Mutating a minibinder against F(420)H(2) dehydrogenase subunit C

The starting design is an 86-residue helical minibinder against F(420)H(2) dehydrogenase subunit C from Nitrososphaerota.

Target sequence: MMSSDTEAKTETKPAAKPAAKPAAKPVELPAFEKSISDKVVEKFGDKVEVEFVKENRVGIKAKREDVHDVAEFIRDGLNYDHVESVSGVDYPQDKEIEVVYHIGSYSDSSLAKQILVLSTRAQREENPLPGKDATKLPSLRDIFYSVEFHEREVFEMFGVYFNGHPDNRRLLLPEDWADLPPLRKDFAIKGR

Starting design: HYLEIRNKLKGERLLALDYLYGKIFQILFEYLEDLKSDEEYRKRYREIYEKYSEFFKKFARYYGLDPSIVDVLFDDAFERVVSILR

Folding the sequences together gives this model.
Amino acid sequence: MMSSDTEAKTETKPAAKPAAKPAAKPVELPAFEKSISDKVVEKFGDKVEVEFVKENRVGIKAKREDVHDVAEFIRDGLNYDHVESVSGVDYPQDKEIEVVYHIGSYSDSSLAKQILVLSTRAQREENPLPGKDATKLPSLRDIFYSVEFHEREVFEMFGVYFNGHPDNRRLLLPEDWADLPPLRKDFAIKGR
Amino acid sequence: HYLEIRNKLKGERLLALDYLYGKIFQILFEYLEDLKSDEEYRKRYREIYEKYSEFFKKFARYYGLDPSIVDVLFDDAFERVVSILR
């Protein structure tokens, strides 16, 4: 997997000294990004977890039963209007698949450098049967048009079924086009 | 550039365009986020482009997109990712 979300929150010690021209910079969480995460928490309470608040980036985790409502608020209440990318992450020891949406805005200039990272997890079914796999998430396609092929990729690569997706099939190319493995780790293997 | 191309497309070609941009954005974001300078960004960008561009151009052709748009998508995604990381 190429996607990674390893940002950690940092509290900065105050550096105010009685010296000539000191600049006391209480570096807590960046104020604009903190205001974004505060709005999400105000709306959803314990249905969300703030994973990080960093300059230009806010990480929000939601449970699968809440993630569609959270995404809808991110669009309608906070003006994020476009998903840039969607990633799947396998956690085999937890028996979970995580899906991560990088969400930006093209319509609100105050968000031009902002990415809201929304993540959620689905648990794997121990005894999967056709149509009964517990590895399900709600599709966000009715909120963010751009996720349609990305969610099909996650279905193909990780087996996450997206409820409400308008075209519930594998992204990969027609059955008879097997010469290009489009999402293999080695697809940059050009001659040596 | 990406938005201009996007406004001219519909159906499956639009979906493929959004996917291509998103994969390029994802790769650039992941591989650039730990770097500190414009020189480092440009060096890594060239490496990523050399490694992945021909595969993405084949993908574009499969969905009936002009493969040269991949160059535009790389440039747009690079500019945007760098602006976020600075």
């Amino acid at each position: 997997m190429m996607s990674s979300d390893t940002e950690a929150k940092t509290e900065t010690k105050p550096a105010a000294k009685p010296a000539a021209k000191p600049a006391a910079k209480p570096v807590e969480l960046p104020a604009f990004e903190k205001s974004i995460s505060d709005k999400v928490v105000e709306k959803f309470g314990d249905k969300v977890e703030v994973e990080f608040v960093k300059e230009n980036r806010v990480g929000i985790k939601a449970k699968r039963e809440d993630v569609h409502d959270v995404a809808e608020f991110i669009r309608d209440g906070l003006n994020y209007d476009h998903v840039e990318s969607v990633s799947g992450v396998d956690y085999p020891q937890d028996k979970e698949i995580e899906v991560v949406y990088h969400i930006g805005s093209y319509s609100d200039s105050s968000l031009a450098k902002q990415i809201l990272v929304l993540s959620t997890r689905a648990q794997r079914e121990e005894n999967p049967l056709p149509g009964k796999d517990a590895t399900k998430l709600p599709s966000l396609r009715d909120i963010f048009y751009s996720v349609e092929f990305h969610e099909r990729e996650v279905f193909e690569m990780f087996g996450v079924y997206f409820n409400g997706h308008p075209d519930n099939r594998r992204l990969l190319l027609p059955e008879d086009w097997a010469d290009l493995p489009p999402l293999r780790k080695d697809f940059a293997i050009k001659g040596r | 550039h990406y938005l201009e191309i996007r406004n001219k497309l519909k159906g499956e070609r639009l979906l493929a365009l959004d996917y291509l941009y998103g994969k390029i954005f994802q790769i650039l974001f992941e591989y650039l986020e730990d770097l500190k300078s414009d020189e480092e960004y440009r060096k890594r960008y060239r490496e990523i482009y050399e490694k992945y561009s021909e595969f993405f151009k084949k993908f574009a052709r499969y969905y009936g997109l002009d493969p040269s748009i991949v160059d535009v998508l790389f440039d747009d995604a690079f500019e945007r990712v760098v602006s976020i990381l600075r």

Binder helix 2 supplies much of the interface: Tyr19 lies against target Phe149 and His150, and Lys23 pairs with target Glu153. Helix 3 reaches target Leu173 and Leu180, while helices 1 and 4 both meet target Tyr106. All structures and outcomes here are computed, and none has been measured. Mutations, and residues not marked as the target's, belong to the binder.

1. Before anyone orders it, does the D18Q/F55M mutant lose binding?

Prediction: Yes, binding suffers. Gln18 keeps the contact with target Ser146. Met55 stays on target Leu180 but trades the target's Pro181 for its Asp176 and Trp177. In helix 1, Tyr2 loses target His82 and Tyr106, which may contribute to the decline.

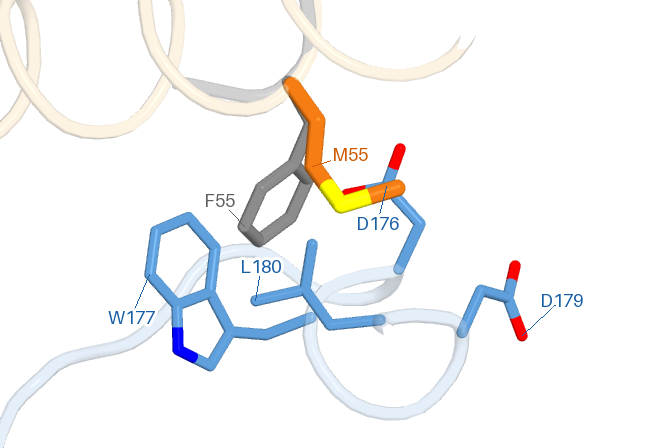
F55M near target Asp176, Trp177 and Leu180, with the old binder overlaid on the new pose, the old side chain gray, the new orange and target residues blue. Throughout, dashed lines are the polar contacts of just the one model drawn; the description keeps to bonds found in a majority of the models.

2. Do Y2F, E12G, F29L and K51L reduce binding?

Prediction: No, binding holds. Lacking a hydroxyl, Phe2 loses the hydrogen bond to target His82. Leu29 only grazes target Arg57, and position 12 remains peripheral. Leu51 gains contact with target Pro181 and Phe187, perhaps compensating. The start remains the running best.

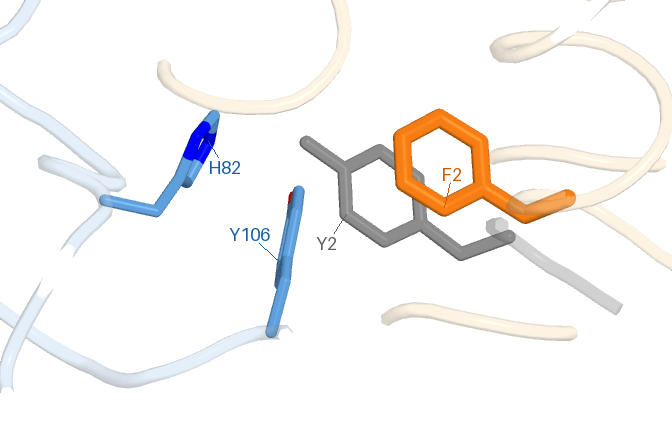
Y2F beside target His82 and Tyr106.

3. Is it true that Y19I, E30F, Y63V and I84E leave binding unaffected?

Prediction: No, binding drops steeply. The mutant cannot be placed reliably, so its contacts are unknown. It removes two aromatic rings from target Phe149 and puts a charge where Ile84 meets target Ile115; either could be costly.

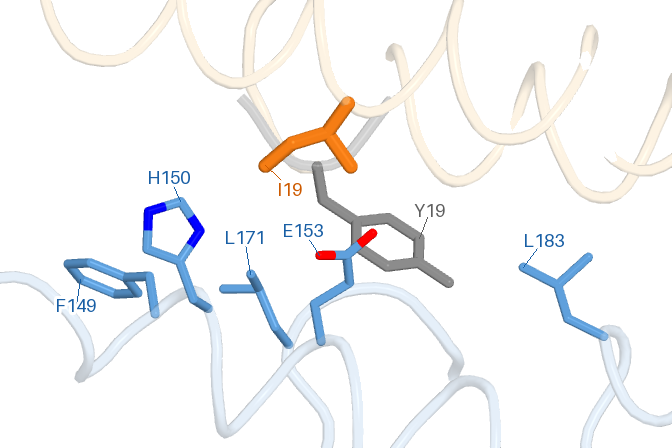
Y19I with target Phe149, His150, Glu153 and Leu171.

4. Should the K23N/R80H mutant bind worse than the running best?

Prediction: Yes, far worse. Asn23 replaces the salt bridge to target Glu153 with a hydrogen bond, His80 lets go of target Glu84 and Tyr106, and the binder shifts. These two target carboxylates seem to favor positively charged partners.

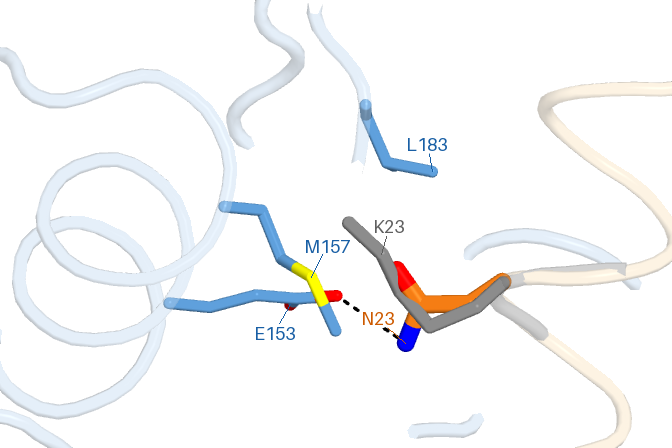
K23N near target Glu153, with the old binder overlaid on the new pose.

5. Are L15E and G22S likely to harm binding?

Prediction: Yes, likely very harmful. Glu15 still touches target Phe149 but brings a negative charge close to target Glu148, suggesting repulsion. Ser22 adds hydrogen bonds to target His150 and the target's Glu84 backbone, which do not rescue the mutant.

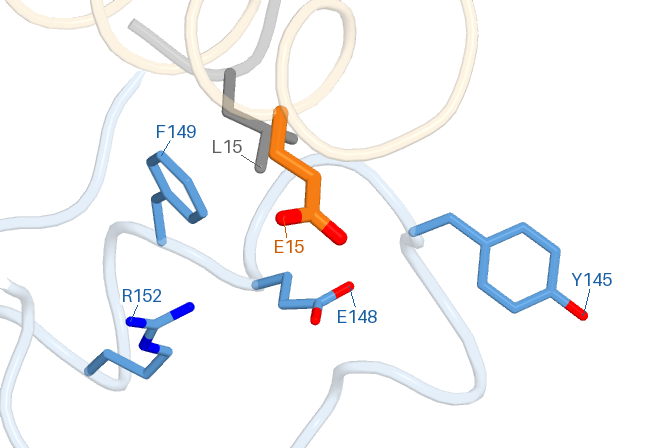
L15E beside target Glu148 and Phe149.

6. Do Y19F and Y62R improve, impair or maintain binding?

Prediction: They likely improve it. Phe19 gives up the hydrogen bond to target Glu153 but extends its packing to target Leu173 and Trp177, greasy neighbors that plausibly suit a plain ring. Arg62 exchanges packing against target Leu173 and Pro174 for hydrogen bonds to the backbone of target Leu171 and Leu172. Both mutations enter the running best.

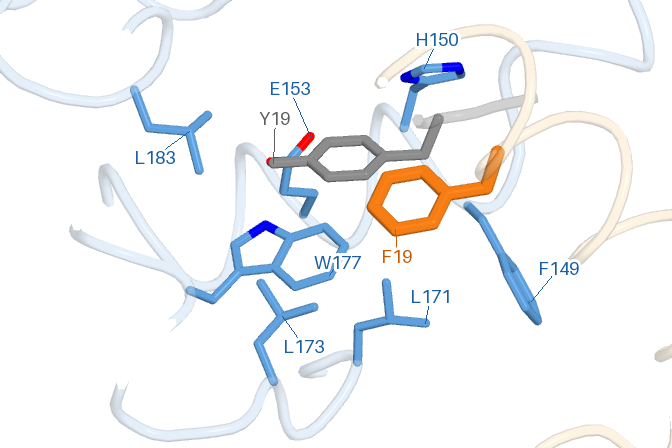
Y19F among target Phe149, His150, Leu173 and Trp177.

7. Before ordering L15F, Q26I, R80K and R86Q together, should one expect them to hurt binding?

Prediction: No, they help. The larger Phe15 additionally reaches target Tyr145. Ile26 trades a hydrogen bond to target Ser87 for contact with target His102. Lys80 leaves target Tyr106 but preserves the salt bridge to target Glu84, while Gln86 only brushes target Asn56. Glu12 also pairs with target Arg169. Added nonpolar packing may explain the gain, and all four mutations carry forward.

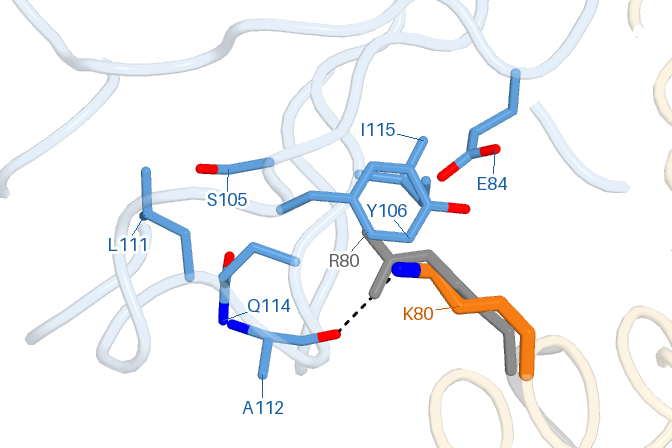
R80K near target Glu84 and Tyr106.

8. Do E33D, D34P, F55R and Y63W reduce binding?

Prediction: No, binding holds. Asp33 forms a salt bridge with target Arg57. Arg55 forms another with target Asp176 but leaves target Trp177. Trp63 stays against target Phe149, and loop position 34 remains outside the interface. The new charge pairs bring no clear benefit, and the mutant is not kept.

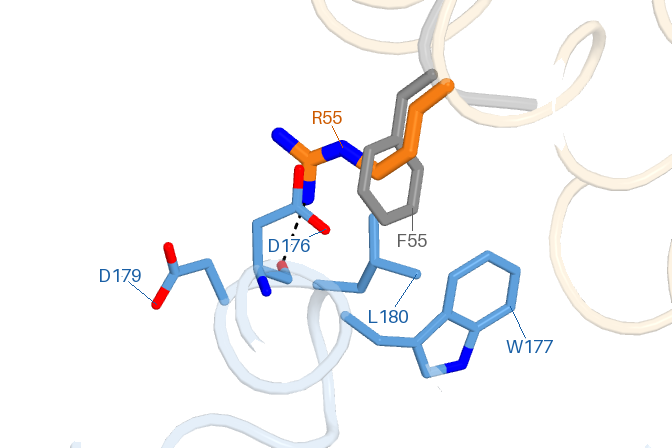
F55R beside target Asp176, Trp177 and Leu180.

9. Is it true that R6S, F55H, F59W and I84V leave binding unaffected?

Prediction: Yes, essentially unaffected. Ser6 loses target His82, and His55 withdraws from target Trp177 and Leu180. The bulkier Trp59 touches both of the latter, possibly filling in. Val84 retains the isoleucine's contacts. The running best stands.

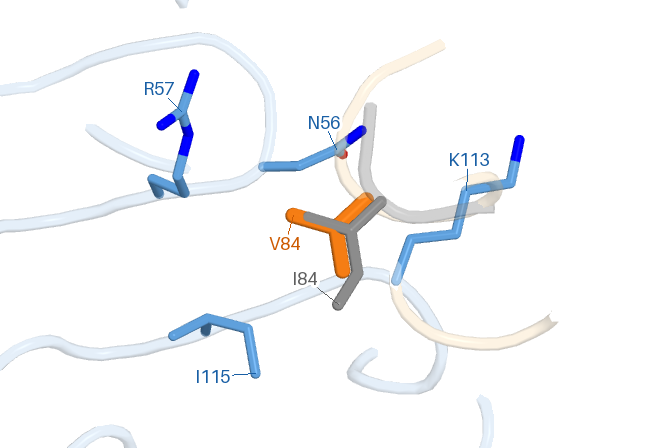
I84V with target Asn56, Arg57 and Ile115.

10. Should the L3Y/L85M mutant bind worse than the running best?

Prediction: No, about the same. Tyr3 keeps target Tyr106 and adds target His82, while Met85, like leucine, only skims target Arg57. Both changes appear peripheral, and neither is kept.

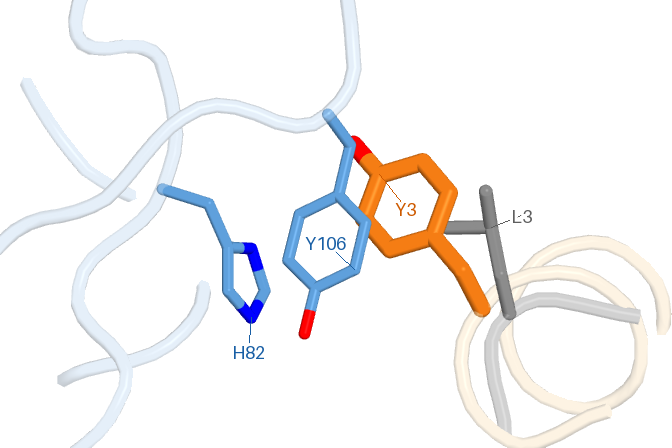
L3Y beside target His82 and Tyr106.

11. Are F15L, F19Y, I26Q and R62Y likely to be harmful?

Prediction: Yes, likely harmful. With these starting residues restored, the binder shifts. Leu15 loses target Tyr145, Tyr19 loses target Trp177, and Tyr62 lacks arginine's bonds to the target backbone. Hydrogen bonds to target Glu153 and Ser87 return, but apparently cannot offset the losses.

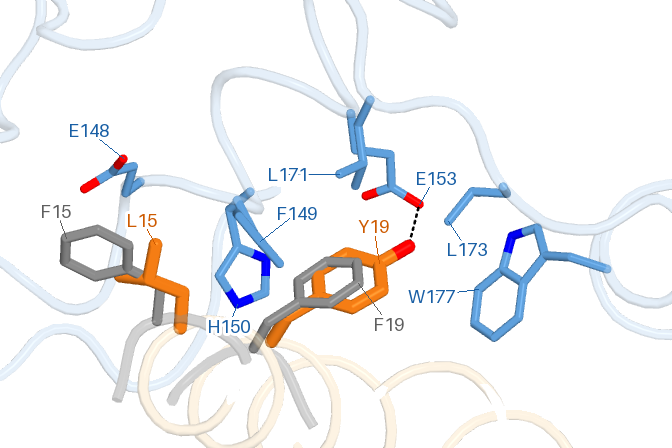
F19Y and F15L near target Glu148, Phe149 and Glu153.

12. Do F15R, F19H, G22K and L85W improve, impair or maintain binding?

Prediction: They likely impair it severely. No dependable bound arrangement emerges. Two nonpolar rings on target Phe149 give way to polar side chains, and lysine may not fit where Gly22 approaches target Ser85 closely enough for a backbone hydrogen bond. Leu85 has little contact to lose.

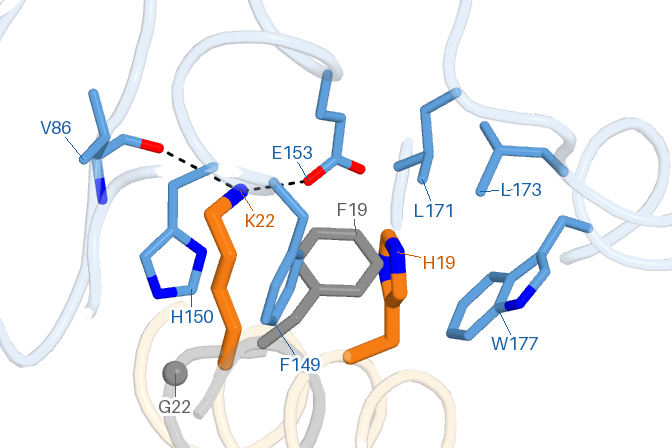
F19H and G22K with target Val86, Phe149 and His150.

13. Before D18P, K23F, E33R and R62M go on an order sheet, do they hurt binding?

Prediction: Yes, binding suffers greatly. The mutant's placement is too uncertain to show contacts. Phe23 cannot form the salt bridge to target Glu153, Met62 cannot replace arginine's hydrogen bonds, and Pro18 may distort helix 2 beside target Ser146. Arg33 reverses a charge near target Lys54 and Arg57.

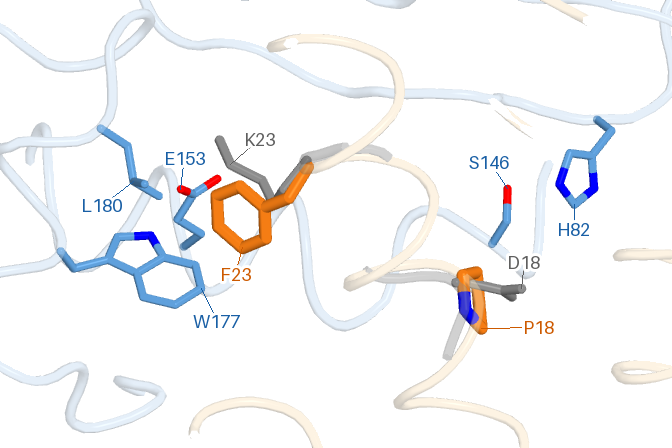
K23F and D18P near target Glu153 and Ser146, with the mutant overlaid on the earlier pose.

14. Do L3V, F15R, D34V and I84N reduce binding?

Prediction: No, binding holds. Arg15 loses target Tyr145 and nears the target's positive Arg141, but keeps target Phe149 and pairs with target Glu148. Asn84 replaces packing with hydrogen bonds to target Asn56, Arg57 and Lys113. These exchanges may balance. Val3 retains target Tyr106, and Val34 makes no lasting contact. The running best is unchanged.

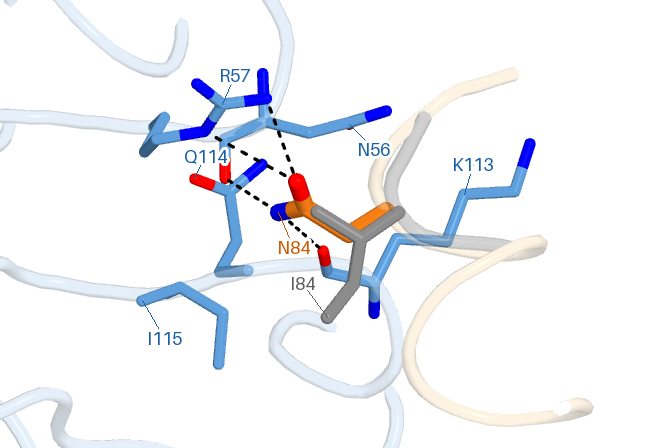
I84N beside target Asn56, Arg57 and Lys113.

15. Is it true that K23H, F25R, F55M and F56S leave binding unaffected?

Prediction: No, binding falls sharply. His23 offers target Glu153 a hydrogen bond in place of a salt bridge. Arg25 leaves target His102 and Ile115 and pairs with target Glu84, which loses Lys80 as a partner. Met55 keeps its neighbors, but Ser56 loses target Leu180. Lost packing and charge pairing probably both contribute.

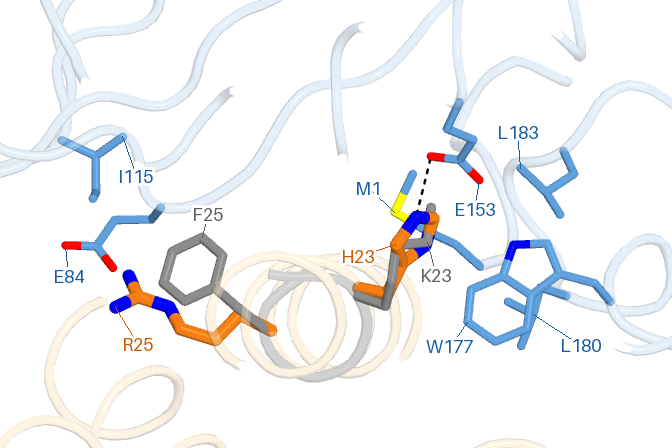
K23H and F25R with target Glu84, Ile115 and Glu153.

The overall best is mutant 7, carrying L15F, Y19F, Q26I, Y62R, R80K and R86Q. It is predicted to bind far better than the start, with a confidently modelled interface.

Final design: HYLEIRNKLKGERLFALDFLYGKIFIILFEYLEDLKSDEEYRKRYREIYEKYSEFFKKFARRYGLDPSIVDVLFDDAFEKVVSILQ

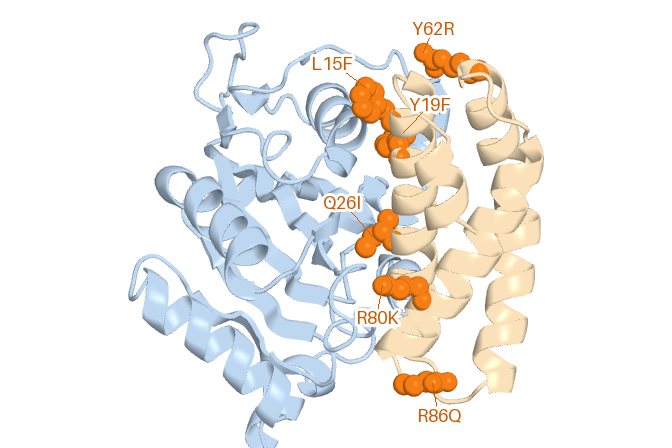
The final complex, with the target pale blue, the binder pale orange and side chains that differ from the start as orange spheres.

What does this target want from a binder? Because mutations come in groups, individual roles are inferred. The predictions favor a nonpolar face on helix 2: Phe15 and Phe19 around target Phe149, Phe25 and Ile26 against target His102, and tiny Gly22 between them. They also favor positive charges at 23 and 80 for target Glu153 and Glu84, Arg62 as a hydrogen-bond donor to the target's loop backbone, and helix 3 aromatics over target Trp177 and Leu180.

Positions 3, 34 and 84 accept some variation, and position 15 can accommodate arginine. The predictions disfavor combinations that put an acid at 15, proline at 18 or a larger residue at 22, that replace the rings at 19 and 25 with smaller or charged groups, or that break the salt bridges from 23 and 80.